A phenylalanine juts from a helix of this target, a group-specific protein from Bacillaceae, with arginine and lysine nearby. The binder is an antibody Fv.

Target: MFDVETLIAIRRRADELSYQCMNRKLANDPQELKMALDNICRALGTFAEVEIHRIRNENIAYDPQSYIKGRLAFAYKAMKTVPRDDSHTA

Starting Fv: VH: EVQLQQSGAELVRPGALVKLSCKASGFTFTSYHMHWVKQRPEQGLEWIGRINPRNGNTIYDPKFQGKASITADTSSNTAYLQLSSLTSEDTAVYYCARDLGEFETQFLGYWGQGTSVTVSS VL: DIQMTQSPASLSVSVGETVTITCRASENIGFFLAWYQQKQGKSPQLLVYAADDLADGVPSRFSGSGSGTQYSLKINSLQSEDFGNYYCQHGLGKNLLTFGGGTKLEIK

Co-folded model of the target and the binder:
């Protein structure tokens, strides 16, 4: 199902995306950001689905780790960032 | 330096069972998924399934459920495809392939040379 | 299940021409699309992954494009070694991989 090494990698990618969004200048048009958000929401929904099945003692018919990783890869590909421009006039 | 060396050609009778091997080298075997792909003569590519060697987890295309069994041996860095109850429809070349790893696990970056299986009565 | 429709089924073209092969998905698959080349008597080789990322060692005359449901592989200035079969592939839904039907590229 889930393994710890993969979950650590997923957490690190999510942290990186969050940092980029909050601390770097975005260069995306709105449609690209919508694509990134959609992929992130689908990854989050899959975590919830896995937990629902775990609580209900039910199996999942697919590999949720691979699905979540794929969604985060495409959110990452859709995101475009540049360093903050605090040295522009320096 | 990534290499996937597949076992030799097989000539088998209908109803028999065959086990194909794919020996990996040049990478950490447990860090990548191993896939199997079927190609009948003069036909396209059909994905059979894949295994995660780290935990043995497998996923199959529904068409191959009950036909194919994918296993991996981490001590020999070898993936296996077992095909049961063979018929003429199983006559094909079978490829093993490795994914790109990390977050790119559904793209097949490296392929073995293929193993020909001929089912003949 | 996501269906992939690849076109054309075959092409006969001359060296130096530009070729475009298309793959259409039954629903939005985002960046979950790859292109493979299979030369006569050889194993498939990855050309493009994530819709438009060129695999290592692939000549720059190859390019991928598209998003949503429509994807293309373009080969500029076709070379004699480019003939063979081309396949698109997606792997989004339920982690199953599906190949398109293929395009046979013949040199005229």
């Amino acid at each position: 199902m889930f393994d710890v090494e993969t979950l650590i990698a997923i957490r690190r990618r999510a942290d990186e995306l969050s940092y980029q969004c909050m601390n770097r200048k975005l260069a995306n048009d709105p449609q690209e950001l919508k694509m990134a958000l959609d992929n992130i929401c689908r990854a989050l929904g899959t975590f919830a689905e896995v937990e629902i099945h775990r609580i209900r003692n039910e199996n999942i018919a697919y590999d949720p780790q691979s699905y979540i990783k794929g969604r985060l890869a495409f959110a990452y590909k859709a995101m475009k960032t540049v360093p903050r421009d605090d040295s522009h006039t320096a | 330096e990534v290499q996937l060396q597949q076992s030799g050609a097989e000539l088998v009778r209908p109803g028999a069972l065959v086990k194909l091997s794919c020996k990996a080298s040049g990478f950490t075997f447990t860090s990548y998924h191993m896939h199997w792909v079927k190609q009948r003569p003069e036909q396209g590519l059909e994905w059979i399934g894949r295994i995660n060697p780290r935990n043995g987890n497998t996923i199959y295309d529904p068409k191959f459920q009950g036909k194919a069994s994918i296993t991996a041996d981490t001590s020999s860095n070898t993936a296996y495809l077992q095909l049961s109850s063979l018929t003429s429809e199983d006559t094909a070349v079978y490829y093993c392939a490795r994914d790109l790893g990390e977050f790119e696990t559904q793209f097949l970056g490296y392929w073995g040379q293929g193993t020909s299986v001929t089912v003949s009565s | 299940d996501i269906q992939m429709t690849q076109s054309p089924a075959s092409l006969s073209v001359s060296v130096g021409e530009t070729v475009t092969i298309t793959c259409r998905a039954s629903e939005n698959i985002g960046f979950f699309l790859a292109w493979y080349q299979q030369k006569q008597g050889k194993s498939p080789q990855l050309l493009v992954y994530a819709a438009d990322d060129l695999a290592d060692g692939v000549p720059s005359r190859f390019s991928g494009s598209g998003s949503g449901t429509q994807y293309s592989l373009k080969i500029n200035s076709l070379q004699s070694e480019d003939f063979g079969n081309y396949y698109c592939q997606h792997g989004l839904g339920k982690n199953l991989l599906t190949f398109g039907g293929g395009t046979k590229l013949e040199i005229k």

All structures and outcomes here are computed, not measured. H: and L: mark the antibody's heavy and light chains, each numbered sequentially; unprefixed residues are the target's. Each design mutates the parent, the best design so far.

## Design 1

H:E102 makes a backbone hydrogen bond with K69, H:F103 rests against A9, I10, R13, K69, L72 and A73, and L:D53 pairs with K77. Is H:E102Y/H:F103Y/L:D53E better, worse or equivalent?

Prediction: Far worse. No reliable pose emerges, leaving the cause unclear.

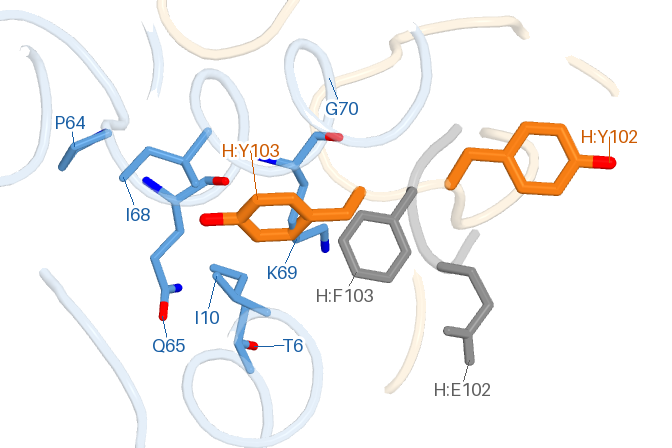
H:F103Y and H:E102Y laid onto the parent's pose near I10 and K69, with old side chains gray, new ones orange and target residues blue. In every panel, a dashed line is a polar contact in that particular model; only those that persist from model to model count as bonds in the text.

## Design 2

H:R54 forms salt bridges with D3 and E5 and hydrogen-bonds to T6; L:K94 touches Y62. Does H:R54S/L:K94P loosen the hold?

Prediction: Yes, greatly, and the pose is uncertain. Serine cannot replace those salt bridges, and proline may distort CDR-L3.

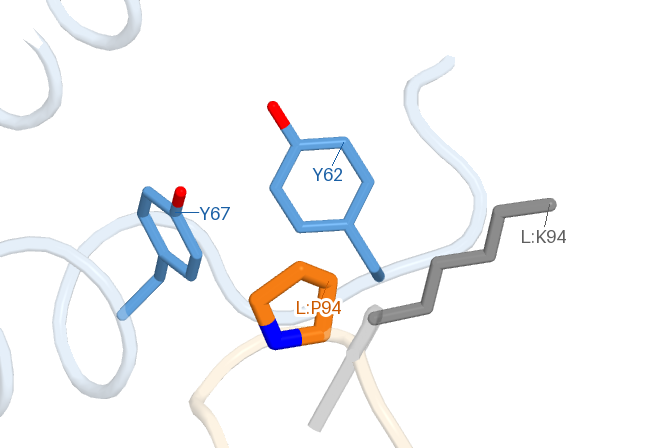
L:K94P beside Y62 and Y67.

## Design 3

H:F103 lies against I10 and its neighbors, L:F32 against G70, R71 and F74, and L:N95 hydrogen-bonds to D63's backbone. Should we worry about H:F103D/L:F32I/L:N95H?

Prediction: Yes, binding worsens sharply, with no dependable pose. Removing aromatic rings from largely nonpolar patches is a plausible cause.

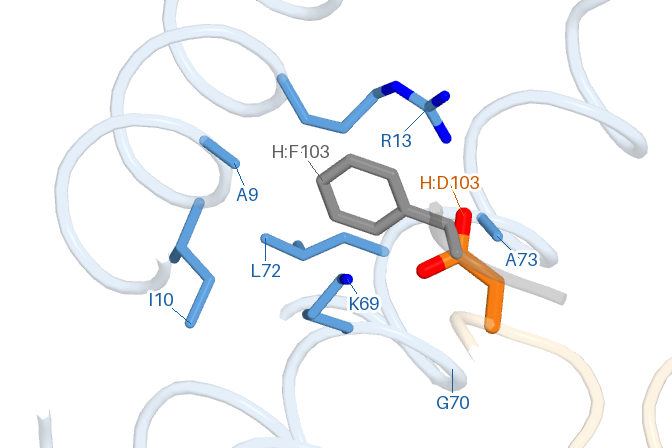
H:F103D among I10, R13 and L72.

## Design 4

H:N57 grazes D63 and H:E104 grazes A73, while H:F107 meets F74 and L:L92 meets Y67 and R71. Does H:N57G/H:E104R/H:F107L/L:L92M raise, lower or preserve binding?

Prediction: It lowers it greatly. Without a trustworthy pose, blame is hard to assign.

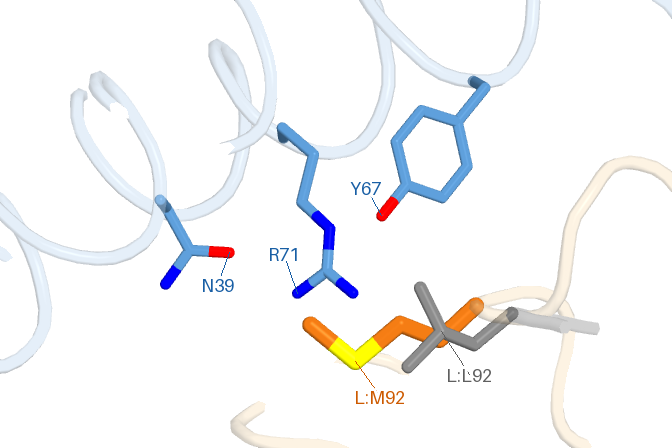
L:L92M near Y67 and R71.

## Design 5

H:F103 sits by I10, L:L92 by Y67 and R71, and L:N95 by D63. How does H:F103W/L:L92Y/L:N95S fare against the parent?

Prediction: Far worse. The placement is again uncertain, so contacts offer no explanation.

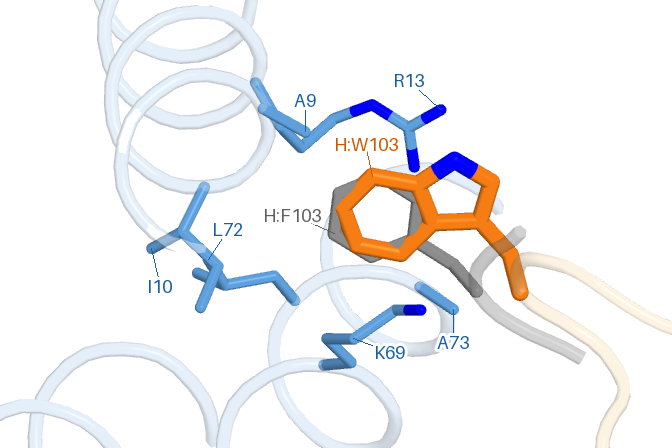
H:F103W among I10, R13 and L72.

## Design 6

Still in the starting design, H:F103 covers the I10 patch and L:F31 touches M35, F74, K77 and A78. Is H:F103W/L:F31G an improvement, a setback or neither?

Prediction: An improvement, and the new parent. H:W103 contacts A9, I10, R13 and K69; L:G31 only brushes F74, which L:A50 now reaches. Tryptophan evidently can fit, casting suspicion on design 5's light-chain mutations.

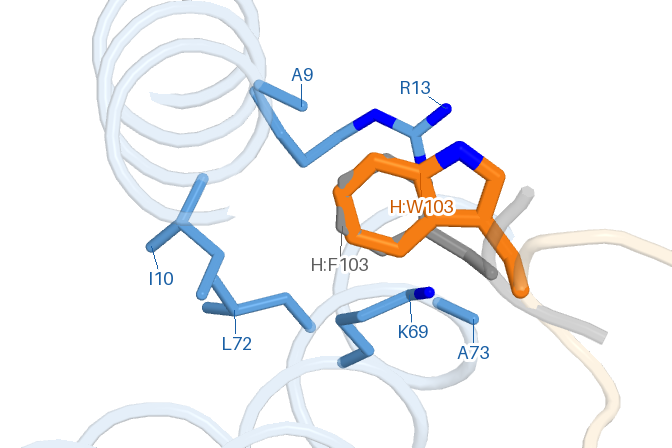
H:F103W with A9, I10, R13 and K69.

## Design 7

H:R50 forms a salt bridge with D63, while H:G101 and H:E104 make no lasting contact. Does H:R50Y/H:G101D/H:E104Y weaken the grip?

Prediction: No, it firms up, and this becomes the parent. H:Y50 lies against D63 and hydrogen-bonds to it, H:Y104 covers A73 and F74, and H:D101 stays off the target. L:L92 loses R71, but the added aromatic packing may outweigh that.

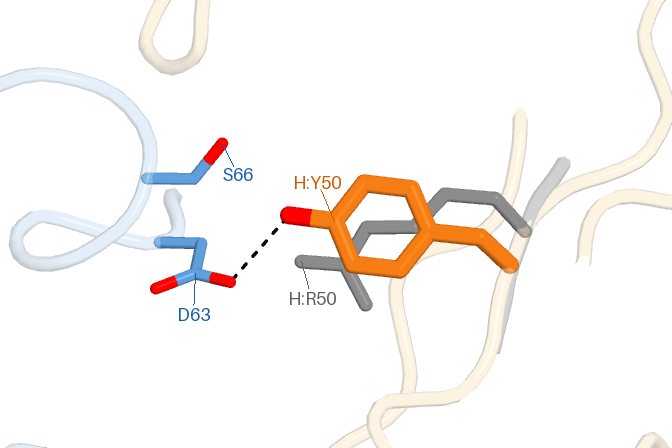
H:R50Y beside D63 and S66.

## Design 8

H:R54 engages D3, E5 and T6; H:W103 spans A9, I10, R13 and K69. Is H:R54K/H:W103Y cause for concern?

Prediction: Yes, binding worsens. H:K54 keeps only the E5 salt bridge, and H:Y103 rests only on R13. The smaller, more polar ring may suit the I10 patch poorly, though either mutation could contribute.

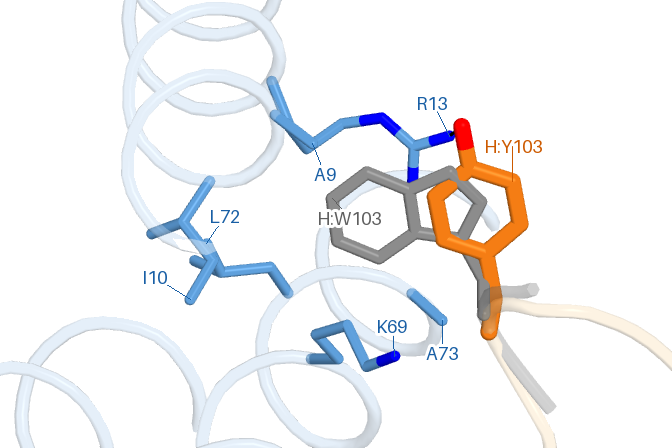
H:W103Y near I10 and R13.

## Design 9

H:N57 skims M1 and D63; L:F32 sits on G70, R71 and F74. Will H:N57R/L:F32L move binding up, down or nowhere?

Prediction: Far down. H:R57 hydrogen-bonds to Y62's backbone and L:L32 keeps the ring's partners, but H:Y104 loses F74 and H:R54 its packing against D3 and E5. The damage may be indirect.

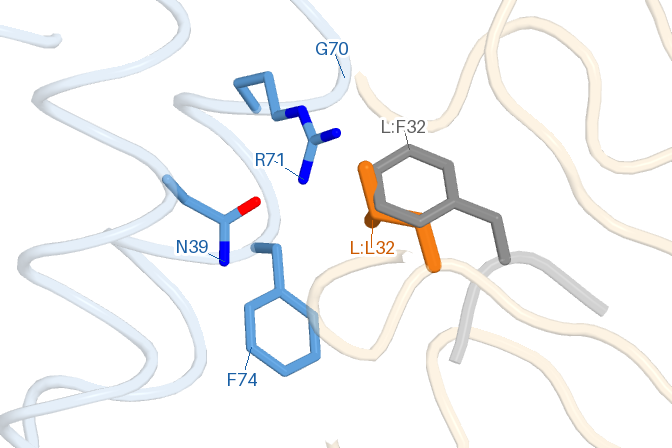
L:F32L against G70, R71 and F74.

## Design 10

H:Y104 covers A73 and F74, and L:G31 brushes F74. How does H:Y104R/L:G31L compare with the parent?

Prediction: Much worse. L:L31 reaches M35 and F74, but H:R104 gives up F74 and brings positive charge near K77, which loses L:A50 and L:D52 as partners. Repulsion is a likely contributor.

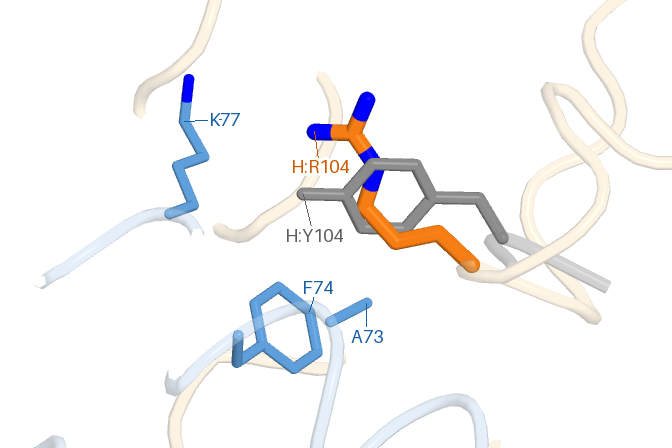
H:Y104R near A73, F74 and K77.

## Design 11

H:E102 makes its backbone bond with K69, L:G31 brushes F74, and L:F32 touches G70, R71 and F74. Is H:E102D/L:G31L/L:F32Y stronger, weaker or equivalent?

Prediction: Far weaker. H:D102 keeps the bond and L:L31 meets M35, F74 and K77, but L:Y32 loses R71. Leucine at L:31 has now featured in two steep drops, so added contact there may not help.

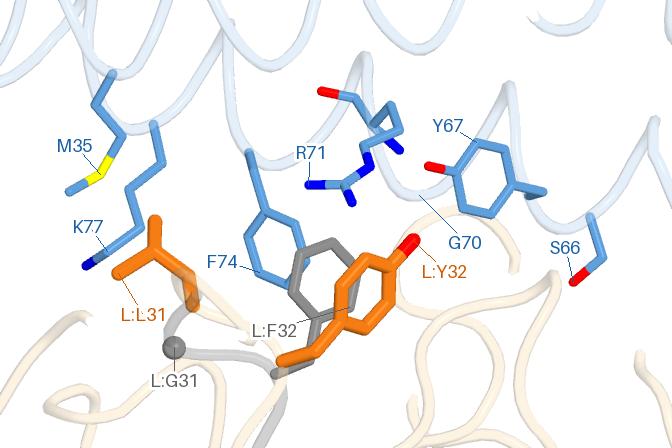
L:F32Y and L:G31L around M35, R71 and F74.

## Design 12

H:N57 skims M1 and D63, H:Y104 covers A73 and F74, and L:G93 grazes Y62 and Y67. L:K94 lies along those tyrosines and pairs with E49. Does H:N57G/H:Y104E/L:G93K/L:K94L reduce the hold?

Prediction: Yes, it does. H:G57 and L:K93 make no stable contact, H:E104 only grazes the old patch, and L:L94 keeps just Y62. Lost packing and the missing salt bridge probably outweigh gains by L:L92 and L:N95.

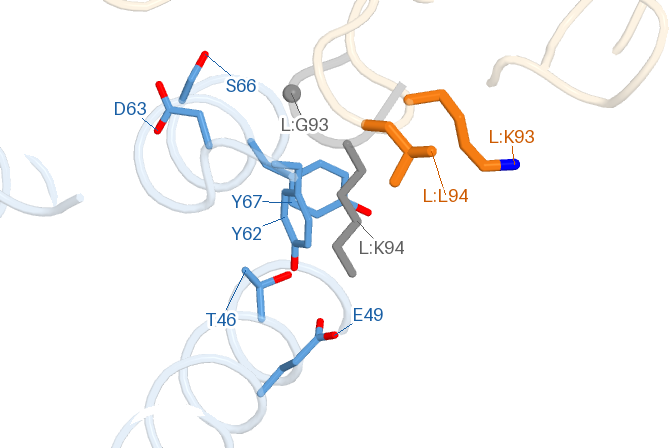
L:K94L and L:G93K near E49, Y62 and Y67.

## Design 13

H:W103 covers the I10 patch, H:T105 hydrogen-bonds to S66, and L:K94 engages E49, Y62 and Y67. Could H:W103E/H:T105E/L:K94L wreck binding?

Prediction: Yes, it falls steeply. H:E103 pairs with R13 and H:E105 with K69, while L:L94 again keeps only Y62. Exposed salt bridges, which compete with water, seem a poor exchange for tryptophan's packing and the lysine's contacts.

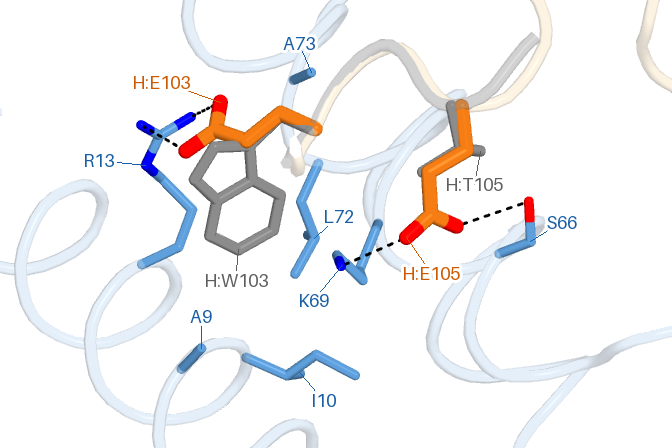
H:W103E and H:T105E with R13, S66 and K69.

## Design 14

H:Y50 bonds to D63, H:R54 engages D3, E5 and T6, L:D53 pairs with K77, and L:G93 grazes Y62 and Y67. Does H:Y50S/H:R54I/L:D53W/L:G93A help, hurt or preserve binding?

Prediction: It hurts badly. H:S50, H:I54 and L:A93 disengage, and L:W53 merely leans on K77. New hydrogen bonds from H:H33 to D63 and H:Y104 to A73's backbone apparently cannot offset the lost charge pairing.

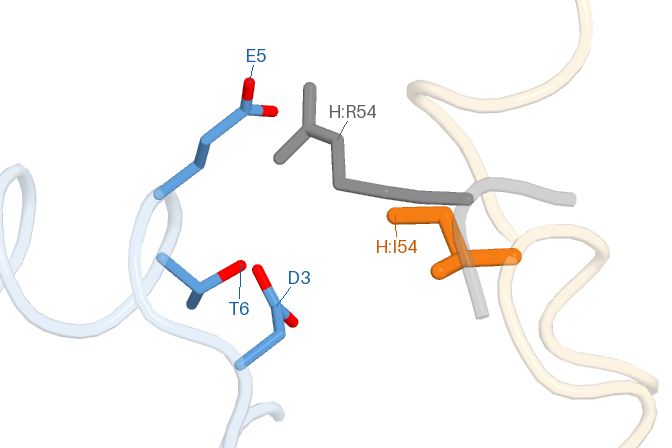
H:R54I near D3, E5 and T6.

## Design 15

H:R54 engages D3, E5 and T6, H:Q106 grazes S66, and H:L108 and L:G91 have no stable target contact. How does H:R54K/H:Q106N/H:L108M/L:G91V fare?

Prediction: Better, making it the parent. H:K54 touches D3 and pairs with E5, H:N106 hydrogen-bonds to S66, and H:M108 and L:V91 stay off the target. H:T105 gains K69 and S66's backbone, and L:K94 bonds to T46. The loops may simply sit better. Lysine is tolerable here, which points toward H:W103Y in design 8.

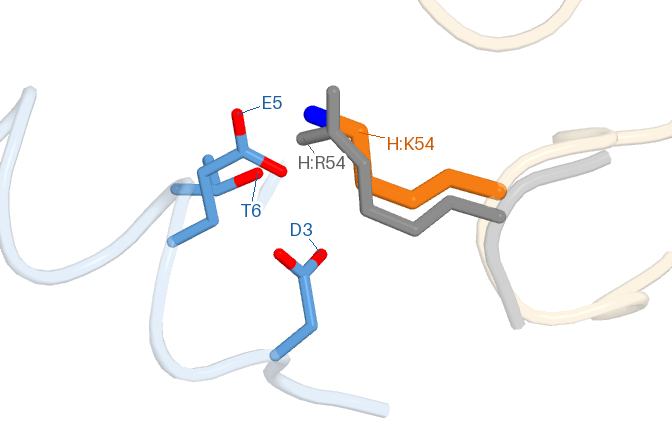
H:R54K beside D3, E5 and T6.

## Design 16

H:I59 touches Y62 and D63, H:E102 makes its backbone bond with K69, and H:Y104 covers A73 and F74. Is H:I59L/H:E102H/H:Y104E better, worse or the same?

Prediction: Far worse. H:H102 keeps the bond and leans on K69, but H:L59 only skims A61 and Y62, and H:E104 only A73. H:T105 loses S66 and K69, suggesting that CDR-H3 shifts.

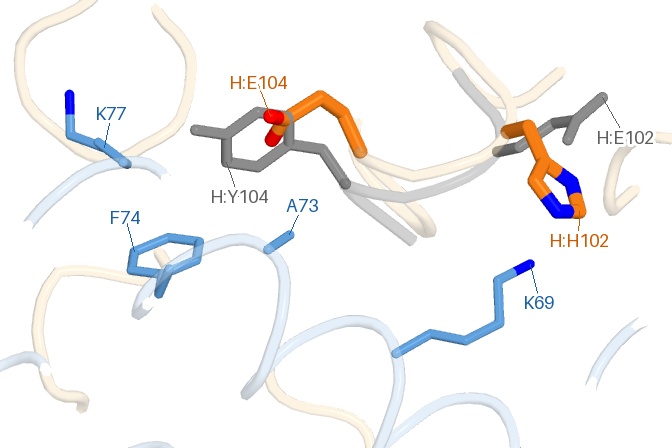
H:E102H and H:Y104E near K69, A73 and F74.

## What the target wants

Design 15 is the best overall, with a confidently modelled interface and far better predicted binding than the start. It carries H:R50Y/H:R54K/H:G101D/H:F103W/H:E104Y/H:Q106N/H:L108M/L:F31G/L:G91V.

Final Fv: VH: EVQLQQSGAELVRPGALVKLSCKASGFTFTSYHMHWVKQRPEQGLEWIGYINPKNGNTIYDPKFQGKASITADTSSNTAYLQLSSLTSEDTAVYYCARDLDEWYTNFMGYWGQGTSVTVSS VL: DIQMTQSPASLSVSVGETVTITCRASENIGGFLAWYQQKQGKSPQLLVYAADDLADGVPSRFSGSGSGTQYSLKINSLQSEDFGNYYCQHVLGKNLLTFGGGTKLEIK

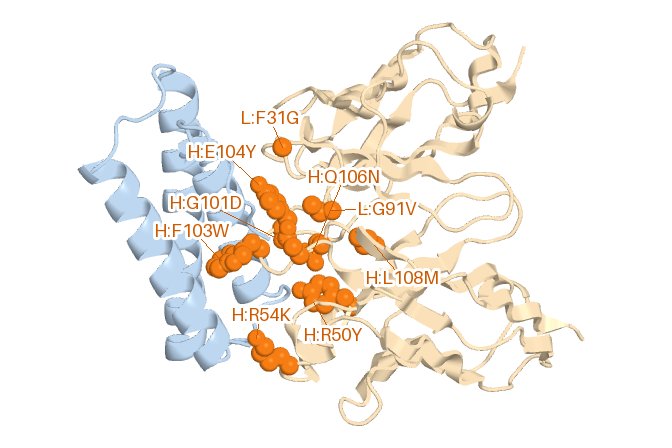
The final complex, target pale blue and binder pale orange, with side chains that differ from the start as orange spheres.

The predictions favor aromatic rings at the center: tryptophan at H:103 over the I10 patch, and H:Y104, H:F107 and L:F32 around F74, with glycine at L:31. They favor hydrogen bonds from H:Y50 to D63 and from H:T105 and H:N106 to S66. Around the edges they favor complementary charges: a basic H:54 for D3 and E5, L:K94 for E49, and L:D52 and L:D53 for K77.

They disfavor charged side chains at H:103 or H:104, leucine at L:31, replacing L:F32, and neutralizing the edge charges. Every mutation was tested in combination, so these preferences remain inferences.